# Mutating a minibinder against a Pirellulaceae gliding motility regulatory protein

The target is a gliding motility regulatory protein from Pirellulaceae, or possibly one domain of it.

Target sequence: MSELNILLIDDDVDFADAAAMSLRSLGHNITVTHNWLSVMLKLKDGNFDAIVADIQTPTGNGLTAMGFLSQDPKISQIPKVFVSGLNDPETIQSCQSLNAMYLHKSATVFNELCATITYIAAQRELALA

Starting binder: MSLTGLEALKKIFDLAEALLRIIERFAKGEGETEEDVEDFYVDFRRDGLEIIDEIENEEDRKKLKDFFESLAEELRKLIDKAEEKQ

Structure prediction before any mutation:
Amino acid sequence: MSELNILLIDDDVDFADAAAMSLRSLGHNITVTHNWLSVMLKLKDGNFDAIVADIQTPTGNGLTAMGFLSQDPKISQIPKVFVSGLNDPETIQSCQSLNAMYLHKSATVFNELCATITYIAAQRELALA
Amino acid sequence: MSLTGLEALKKIFDLAEALLRIIERFAKGEGETEEDVEDFYVDFRRDGLEIIDEIENEEDRKKLKDFFESLAEELRKLIDKAEEKQ
Repeated sequence: MSELNILLIDDDVDFADAAAMSLRSLGHNITVTHNWLSVMLKLKDGNFDAIVADIQTPTGNGLTAMGFLSQDPKISQIPKVFVSGLNDPETIQSCQSLNAMYLHKSATVFNELCATITYIAAQRELALA
Repeated sequence: MSLTGLEALKKIFDLAEALLRIIERFAKGEGETEEDVEDFYVDFRRDGLEIIDEIENEEDRKKLKDFFESLAEELRKLIDKAEEKQ
């Protein structure tokens, strides 16, 4: 299984730590951030194979920030997974309009996240082959 | 001059990074004064709003203004916390 460099954004430290632990157990390299300013600093200085982001943060609406960032070709090509406690149709549609995958913060979310990231890793491996 | 939303967002983050570094130096007692931090916050808000005014697309301008106000509020909270400890 290919190692991915994953940028994770969530202001909920306990959730972020659990998500990072789950993904690290699969062999991935996880950079954890808790606000969009930190995200921008990491994207400026690094390369990532996937972005896992919470929609609601204190420093701004993640769909707004990612919407503008996705106009940058470097960032638009990175697979994006939004994870949210919100599950209304409008929120899900907004993720889809950014060509981002959506996961609801449910009891099974860490299993779903691992499966989603495994899918992304497999697709990346096929593109490189 | 006219800006895309992406160009404006990048400029706003550059301003926010500069202010954050000043707040951090002030909090550590590393040469910034309370007056310096307050002056930089005023400059940050003025410059940020000027950038937003240069955004060509009206809907992008509205969205980024809302995002900027939230960002400014969070940076204000960091300044207040640092000043309270001084």

All structures and outcomes described here are model predictions, not experimental measurements.

## Step 1: G5→Y, L6→M, E74→L

This combination comes out far behind the starting design in the prediction. Originally, binder G5 grazes target F68, L6 rests against target L69, Q71 and D72, and E74 meets target P58 and T59. The variant cannot be placed reliably, so no single mutation can be blamed, and the starting design stays.

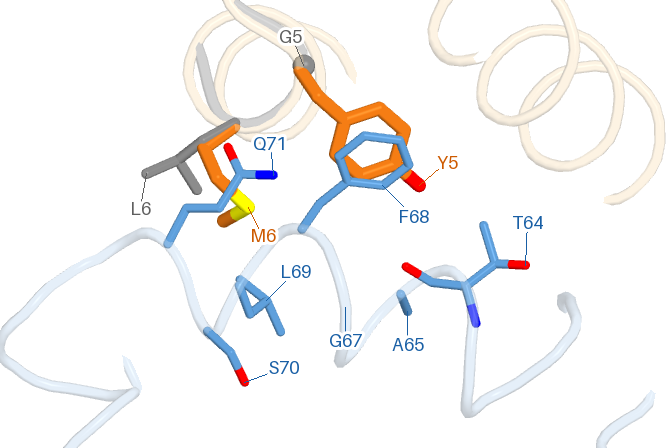
L6→M and G5→Y overlaid on the earlier pose near target F68, L69 and Q71, with old side chains gray, new ones orange and target residues blue. Throughout, dashed lines are the polar contacts of just the one model drawn; some don't hold up in repeat predictions, and the text doesn't count them.

## Step 2: F13→P, E54→K, E74→W

Computed binding hardly moves, and the mutations are dropped. In binder helix 1, proline at 13 keeps target M40 but loses L37. In helix 3, W74 touches target N35 and T59, while position 54 stays off the interface. Proline tends to disrupt helices, so a loss there could be masking a gain elsewhere.

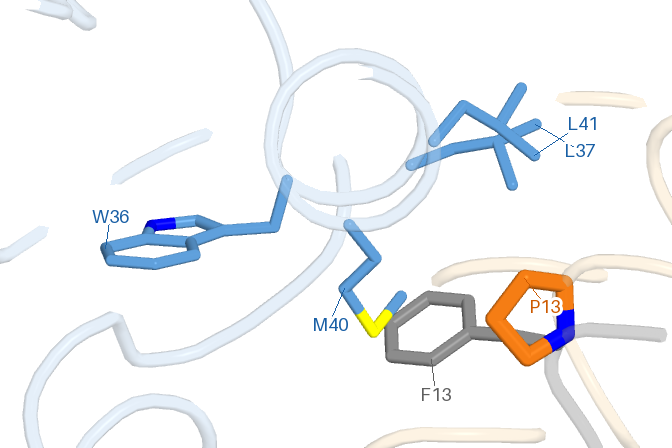
F13→P beside target L37 and M40.

## Step 3: L9→F, F13→I

The pair finishes level with the starting design in the prediction and is not kept. Binder L9 touches only target L69, whereas phenylalanine also reaches M40, A65 and F68. Isoleucine at 13 gives up target L37, so the two changes may offset each other.

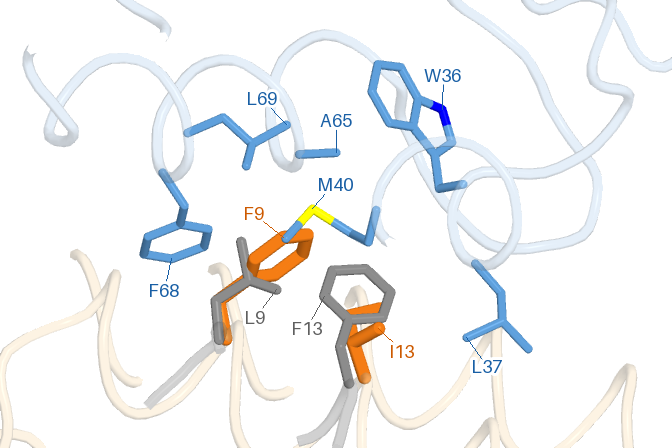
L9→F and F13→I among target L37, M40, A65, F68 and L69.

## Step 4: D14→E, A16→F, D60→L

These mutations are expected to reduce affinity sharply and are discarded. Binder D14 has no steady partner beforehand, A16 lies against target L37, and D60 against target F68. A ring may not fit where alanine sat, but without a dependable model of the complex that is a guess.

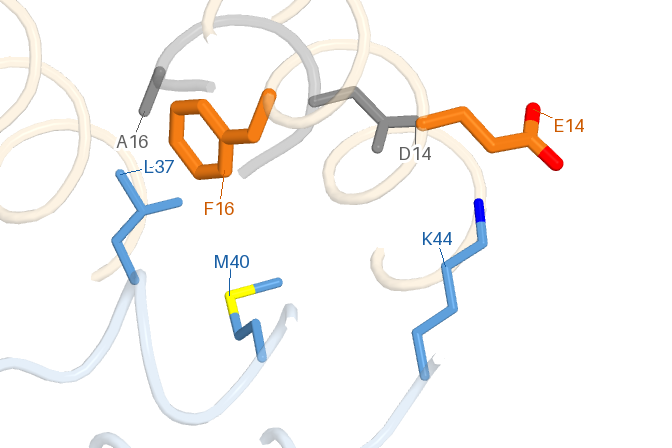
A16→F and D14→E near target L37, M40 and K44.

## Step 5: E74→W

Computed binding goes up by a large margin, making this the best design so far. Tryptophan retains the glutamate's contacts with target P58 and T59 and adds N35. A broad ring probably covers these loop residues better than a charged side chain can.

Binder helix 1 gains too: L6 forms a backbone hydrogen bond to target Q71, L9 reaches target F68, and D14 makes a salt bridge with target K44. In hindsight, the other mutations in step 2 seem to have cancelled this benefit.

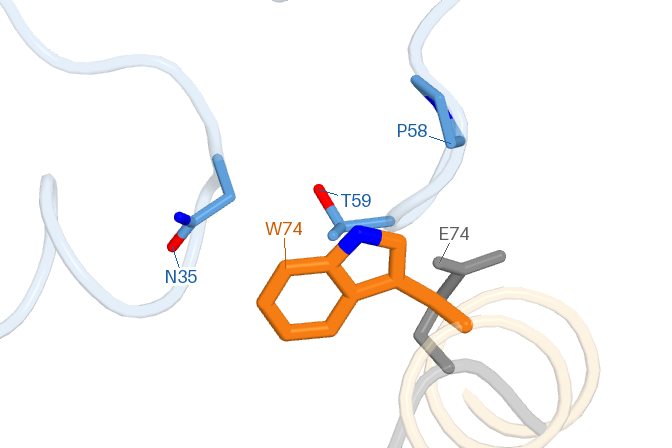
E74→W against target N35, P58 and T59.

## Step 6: L6→F, A16→L, D60→N

Predicted binding falls steeply, so the step 5 design stands. The mutations alter binder contacts with target F68, L69, Q71 and D72 (from L6), L37 (from A16) and F68 (from D60). No trustworthy pose emerges. As in step 4, position 16 grows, but 60 changes both times too.

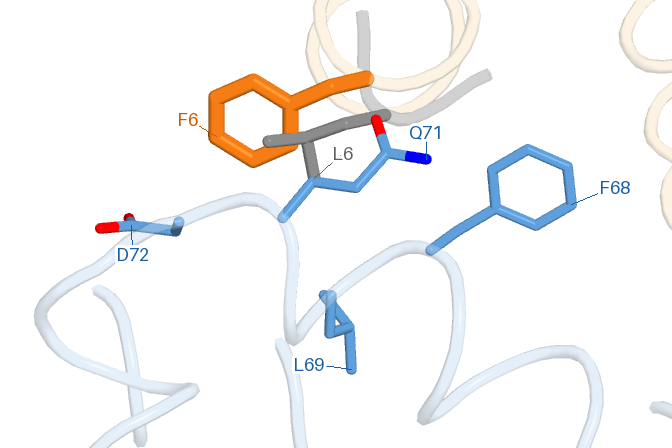
L6→F near target F68, L69, Q71 and D72.

## Step 7: K63→Y, W74→F

Together these are expected to hurt considerably, and neither is retained. Binder K63 lies against target F68, but tyrosine only brushes F68 and T64. The smaller ring at 74 loses target P58, and the hydrogen bond from binder L6 to target Q71 disappears. Either mutation could be responsible.

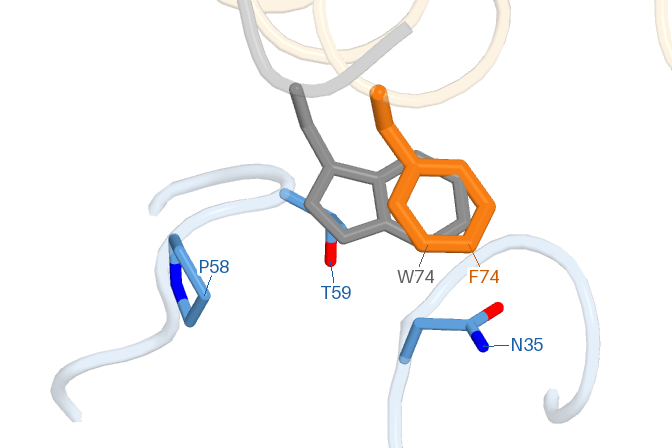
W74→F beside target N35, P58 and T59.

## Step 8: F13→L, A16→N, F67→W

The variant lands far behind in the prediction and is set aside. Binder F13 had covered target W36, L37 and M40, with A16 also on L37, while F67 nestled among target W36, T59, G60, N61, T64 and A65. That enclosed site may not admit tryptophan, though the new complex is too uncertain to tell.

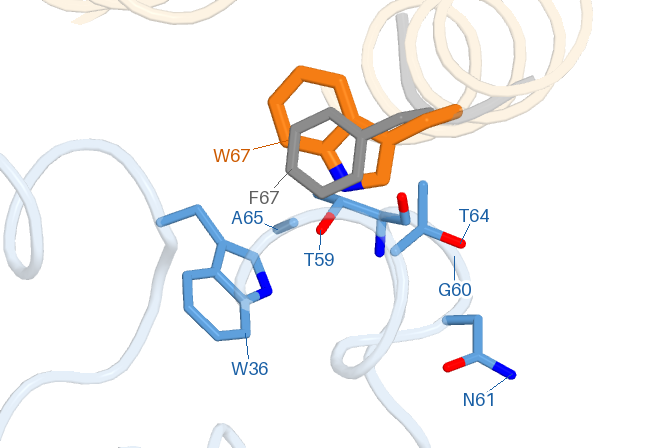
F67→W among target W36, G60, N61, T64 and A65.

## Step 9: D60→S

Predicted affinity is essentially unchanged, and D60 stays. Serine touches target F68 just as aspartate does, suggesting that the binder needs no negative charge here.

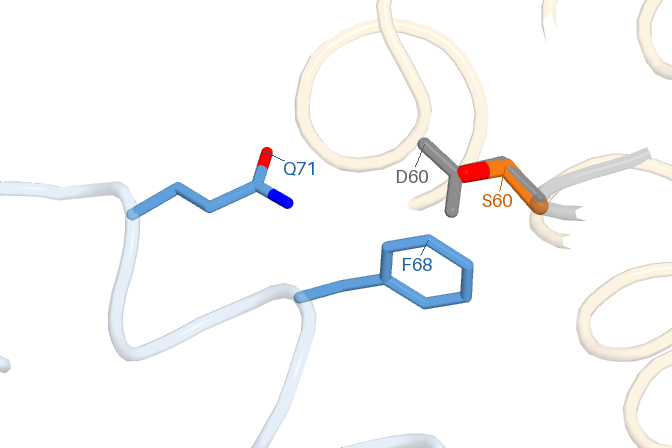
D60→S near target F68 and Q71.

## Step 10: D60→V, F67→S

Computed binding goes down heavily, and the pair is rejected. The variant has no reliable placement. Serine cannot fill the space binder F67 occupies between target W36, G60 and A65, which makes it the likelier cause, although valine beside target F68 may contribute.

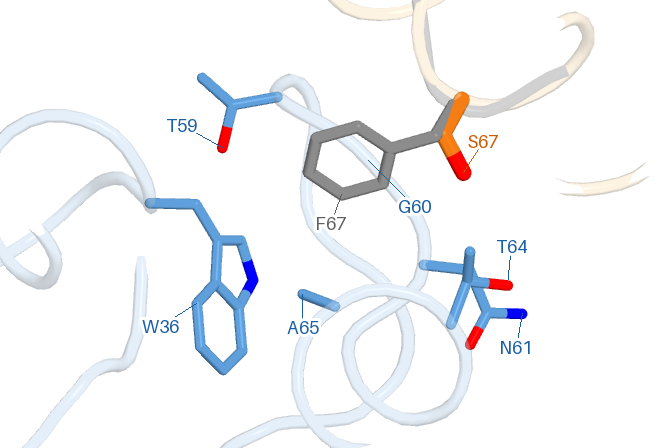
F67→S overlaid on the earlier pose, near target W36, G60, T64 and A65.

## Step 11: L9→F, L20→W

This pair comes out ahead in the prediction and joins W74 in the best design so far. Binder F9 extends the leucine's contacts with target F68 and L69 to M40 and A65, bridging two target helices. W20 keeps target L37 and adds L41. Both plausibly bury more hydrophobic surface, although binder L6 loses target L69 and F67 loses T59.

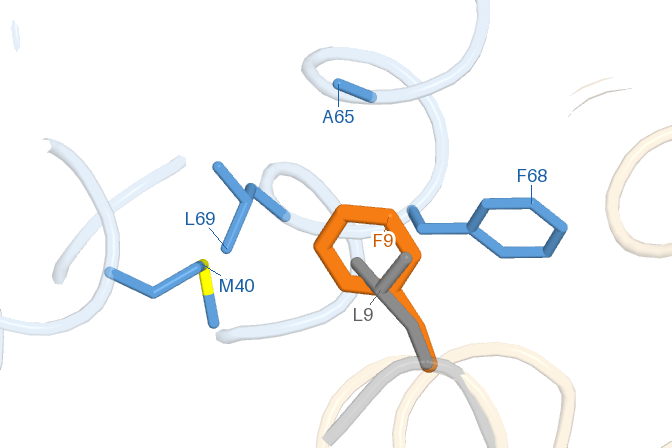
L9→F against target M40, A65, F68 and L69.

## Step 12: F9→K, E17→H, D60→S

A large loss of affinity is expected, so the step 11 design remains. No dependable pose is found. Lysine would put a charge in the hydrophobic patch of binder F9, and histidine replaces E17, which touches target L41 and pairs with K44. Since D60→S alone was neutral, these two are the stronger suspects.

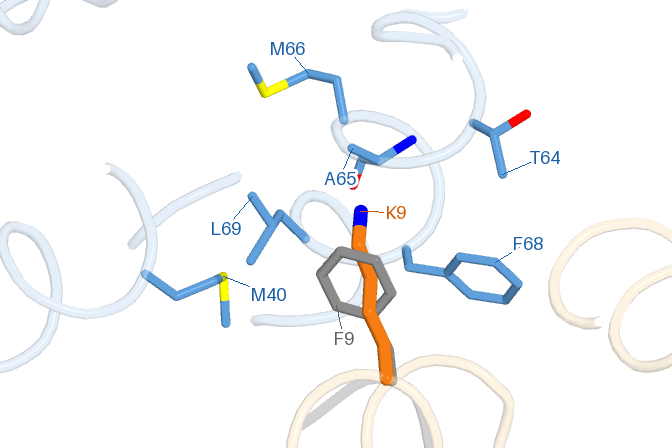
F9→K overlaid on the earlier pose, near target M40, A65, F68 and L69.

## Step 13: L75→F

The prediction shows no real difference, and L75 is left in place. This helix 3 leucine has no steady target contact, and phenylalanine only skims target L37, apparently too lightly to matter.

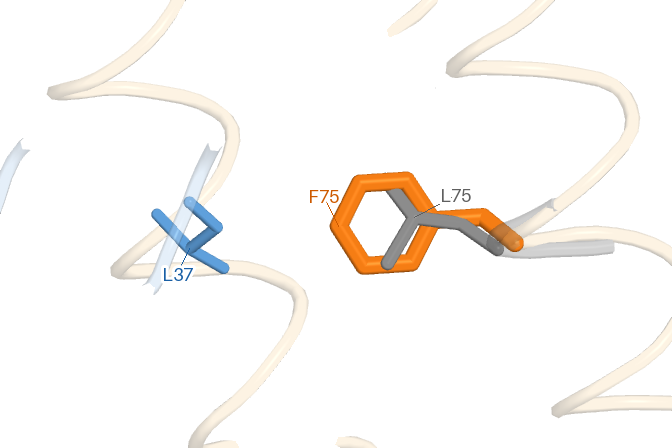
L75→F near target L37.

## Step 14: F13→W, E17→Y, F67→N

These mutations are expected to hurt and are not carried forward. Binder W13 hydrogen-bonds to the backbone of target L37 and reaches L41, but loses W36. N67 hydrogen-bonds to the backbone of target N61 while giving up W36 and A65, and Y17 merely grazes target L37 and L41.

The salt bridges from binder K10 to target D72, and from binder 14 and 17 to target K44, also vanish. The new hydrogen bonds seem not to repay these losses.

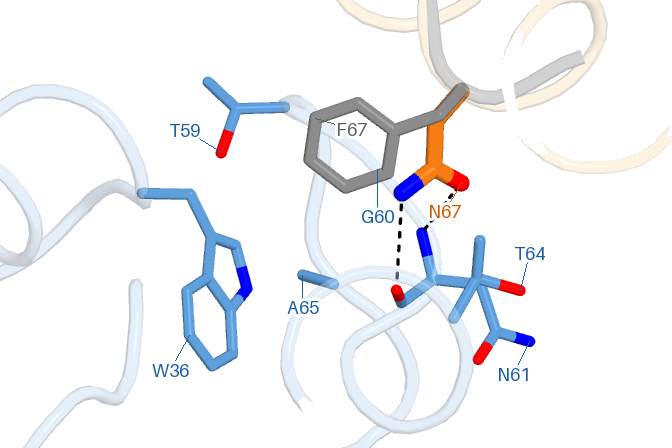
F67→N among target W36, G60, N61, T64 and A65.

## Step 15: L6→A

Computed binding holds about steady, and L6 is kept. Alanine still touches target Q71 but loses the backbone hydrogen bond and the contact with D72. The salt bridges of binder K10 and D14 go as well, so these polar links appear to contribute little.

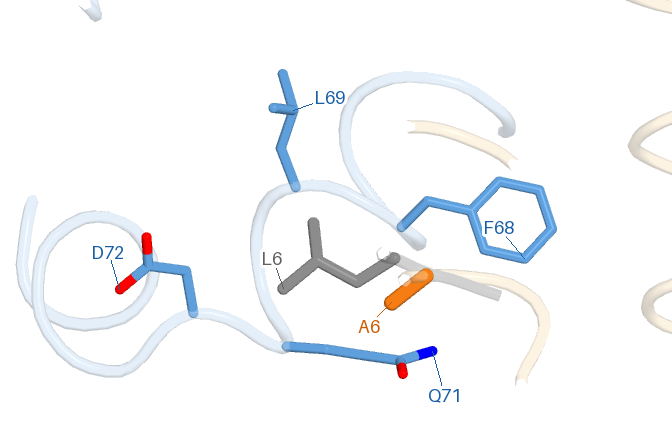
L6→A near target Q71 and D72.

## Step 16: F13→V, E17→F

Neither a gain nor a loss is predicted, and the pair is not adopted. Binder V13 keeps target L37 and M40 but falls short of W36. F17 trades the salt bridge with target K44 for contact with L37, while keeping L41. Added hydrophobic contact at 17 may compensate for less at 13.

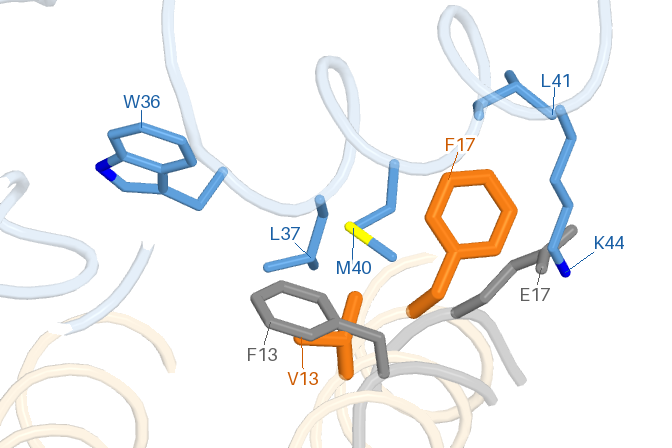
F13→V and E17→F facing target W36, L37, M40, L41 and K44.

## Step 17: W20→L, V37→A

The result is a tie in the prediction, so W20 and V37 stay. Leucine at 20 keeps target L37 but loses L41, binder position 37 remains off the interface, and binder D60 gains a hydrogen bond to target Q71. This hints that F9 supplied more of the step 11 gain, though V37→A clouds the comparison.

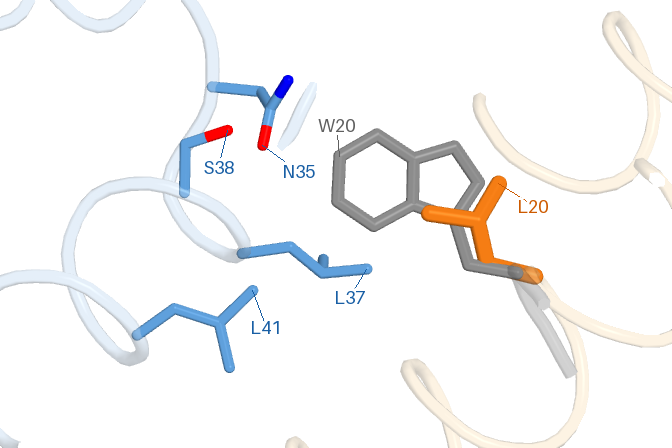
W20→L near target L37 and L41.

## Step 18: S70→D

Little change in affinity is expected, and S70 remains. The binder's serine lightly touches target P58, T59 and G60, while aspartate settles against G60 without forming a salt bridge.

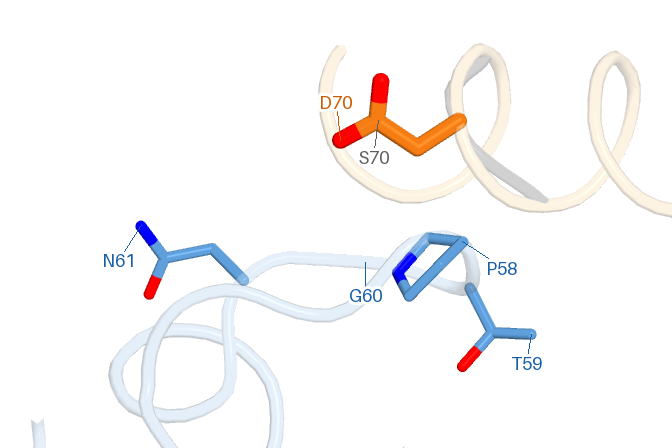
S70→D beside target P58, T59 and G60.

## Step 19: F13→M, E17→I, E84→A

Computed binding goes up, and all three mutations are kept. Binder M13 preserves the phenylalanine's contacts with target W36, L37 and M40. I17 gives up the K44 salt bridge and lies against target L37 and L41. Unlike step 16, this makes 17 hydrophobic without sacrificing W36, which may explain the gain. Position 84 makes no steady target contact, though alanine could stabilize its helix; none of the three is tested alone.

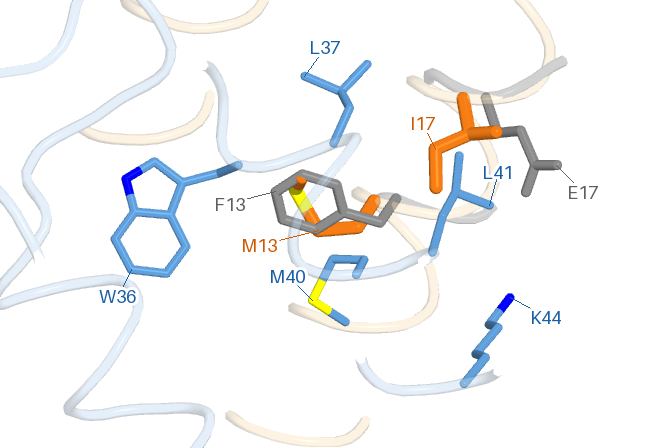
F13→M and E17→I facing target W36, L37, M40, L41 and K44.

## The final design

The step 19 design is the best overall. It carries L9→F, F13→M, E17→I, L20→W, E74→W and E84→A, has a confidently modelled interface, and comes out far ahead of the start in the prediction.

Final binder: MSLTGLEAFKKIMDLAIALWRIIERFAKGEGETEEDVEDFYVDFRRDGLEIIDEIENEEDRKKLKDFFESLAEWLRKLIDKAEAKQ

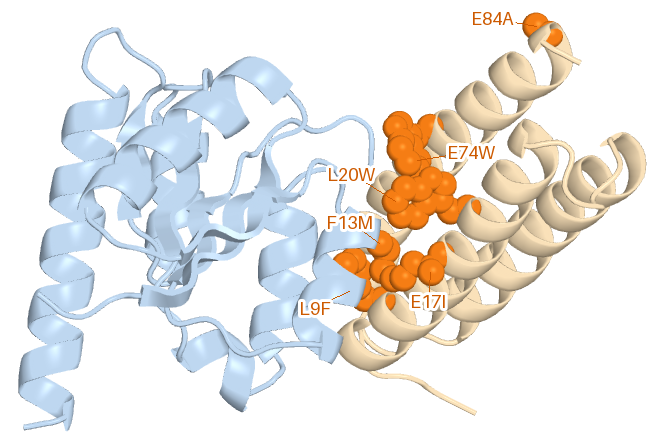
The final complex, with the target pale blue, the binder pale orange and side chains that differ from the start as orange spheres.

## What this target wants from a binder

The predictions favor broad hydrophobic contact from binder helices 1 and 3. Tryptophan at 74, over target N35, L37, P58 and T59, has the clearest support. They also favor phenylalanine at 9, spanning target M40, A65, F68 and L69, and at 67, between target W36 and the stretch from G60 to A65. Along target W36, L37, M40 and L41, the preferred set is methionine at 13, isoleucine at 17, alanine at 16 and tryptophan or leucine at 20.

The edges look more forgiving: alanine at 6, serine at 60 and aspartate at 70 each leave computed binding about the same, and the salt bridges to target K44 and D72 appear dispensable. The predictions argue against enlarging A16, replacing F67, shrinking W74 or putting a charge at 9, although each of these is seen only alongside other mutations.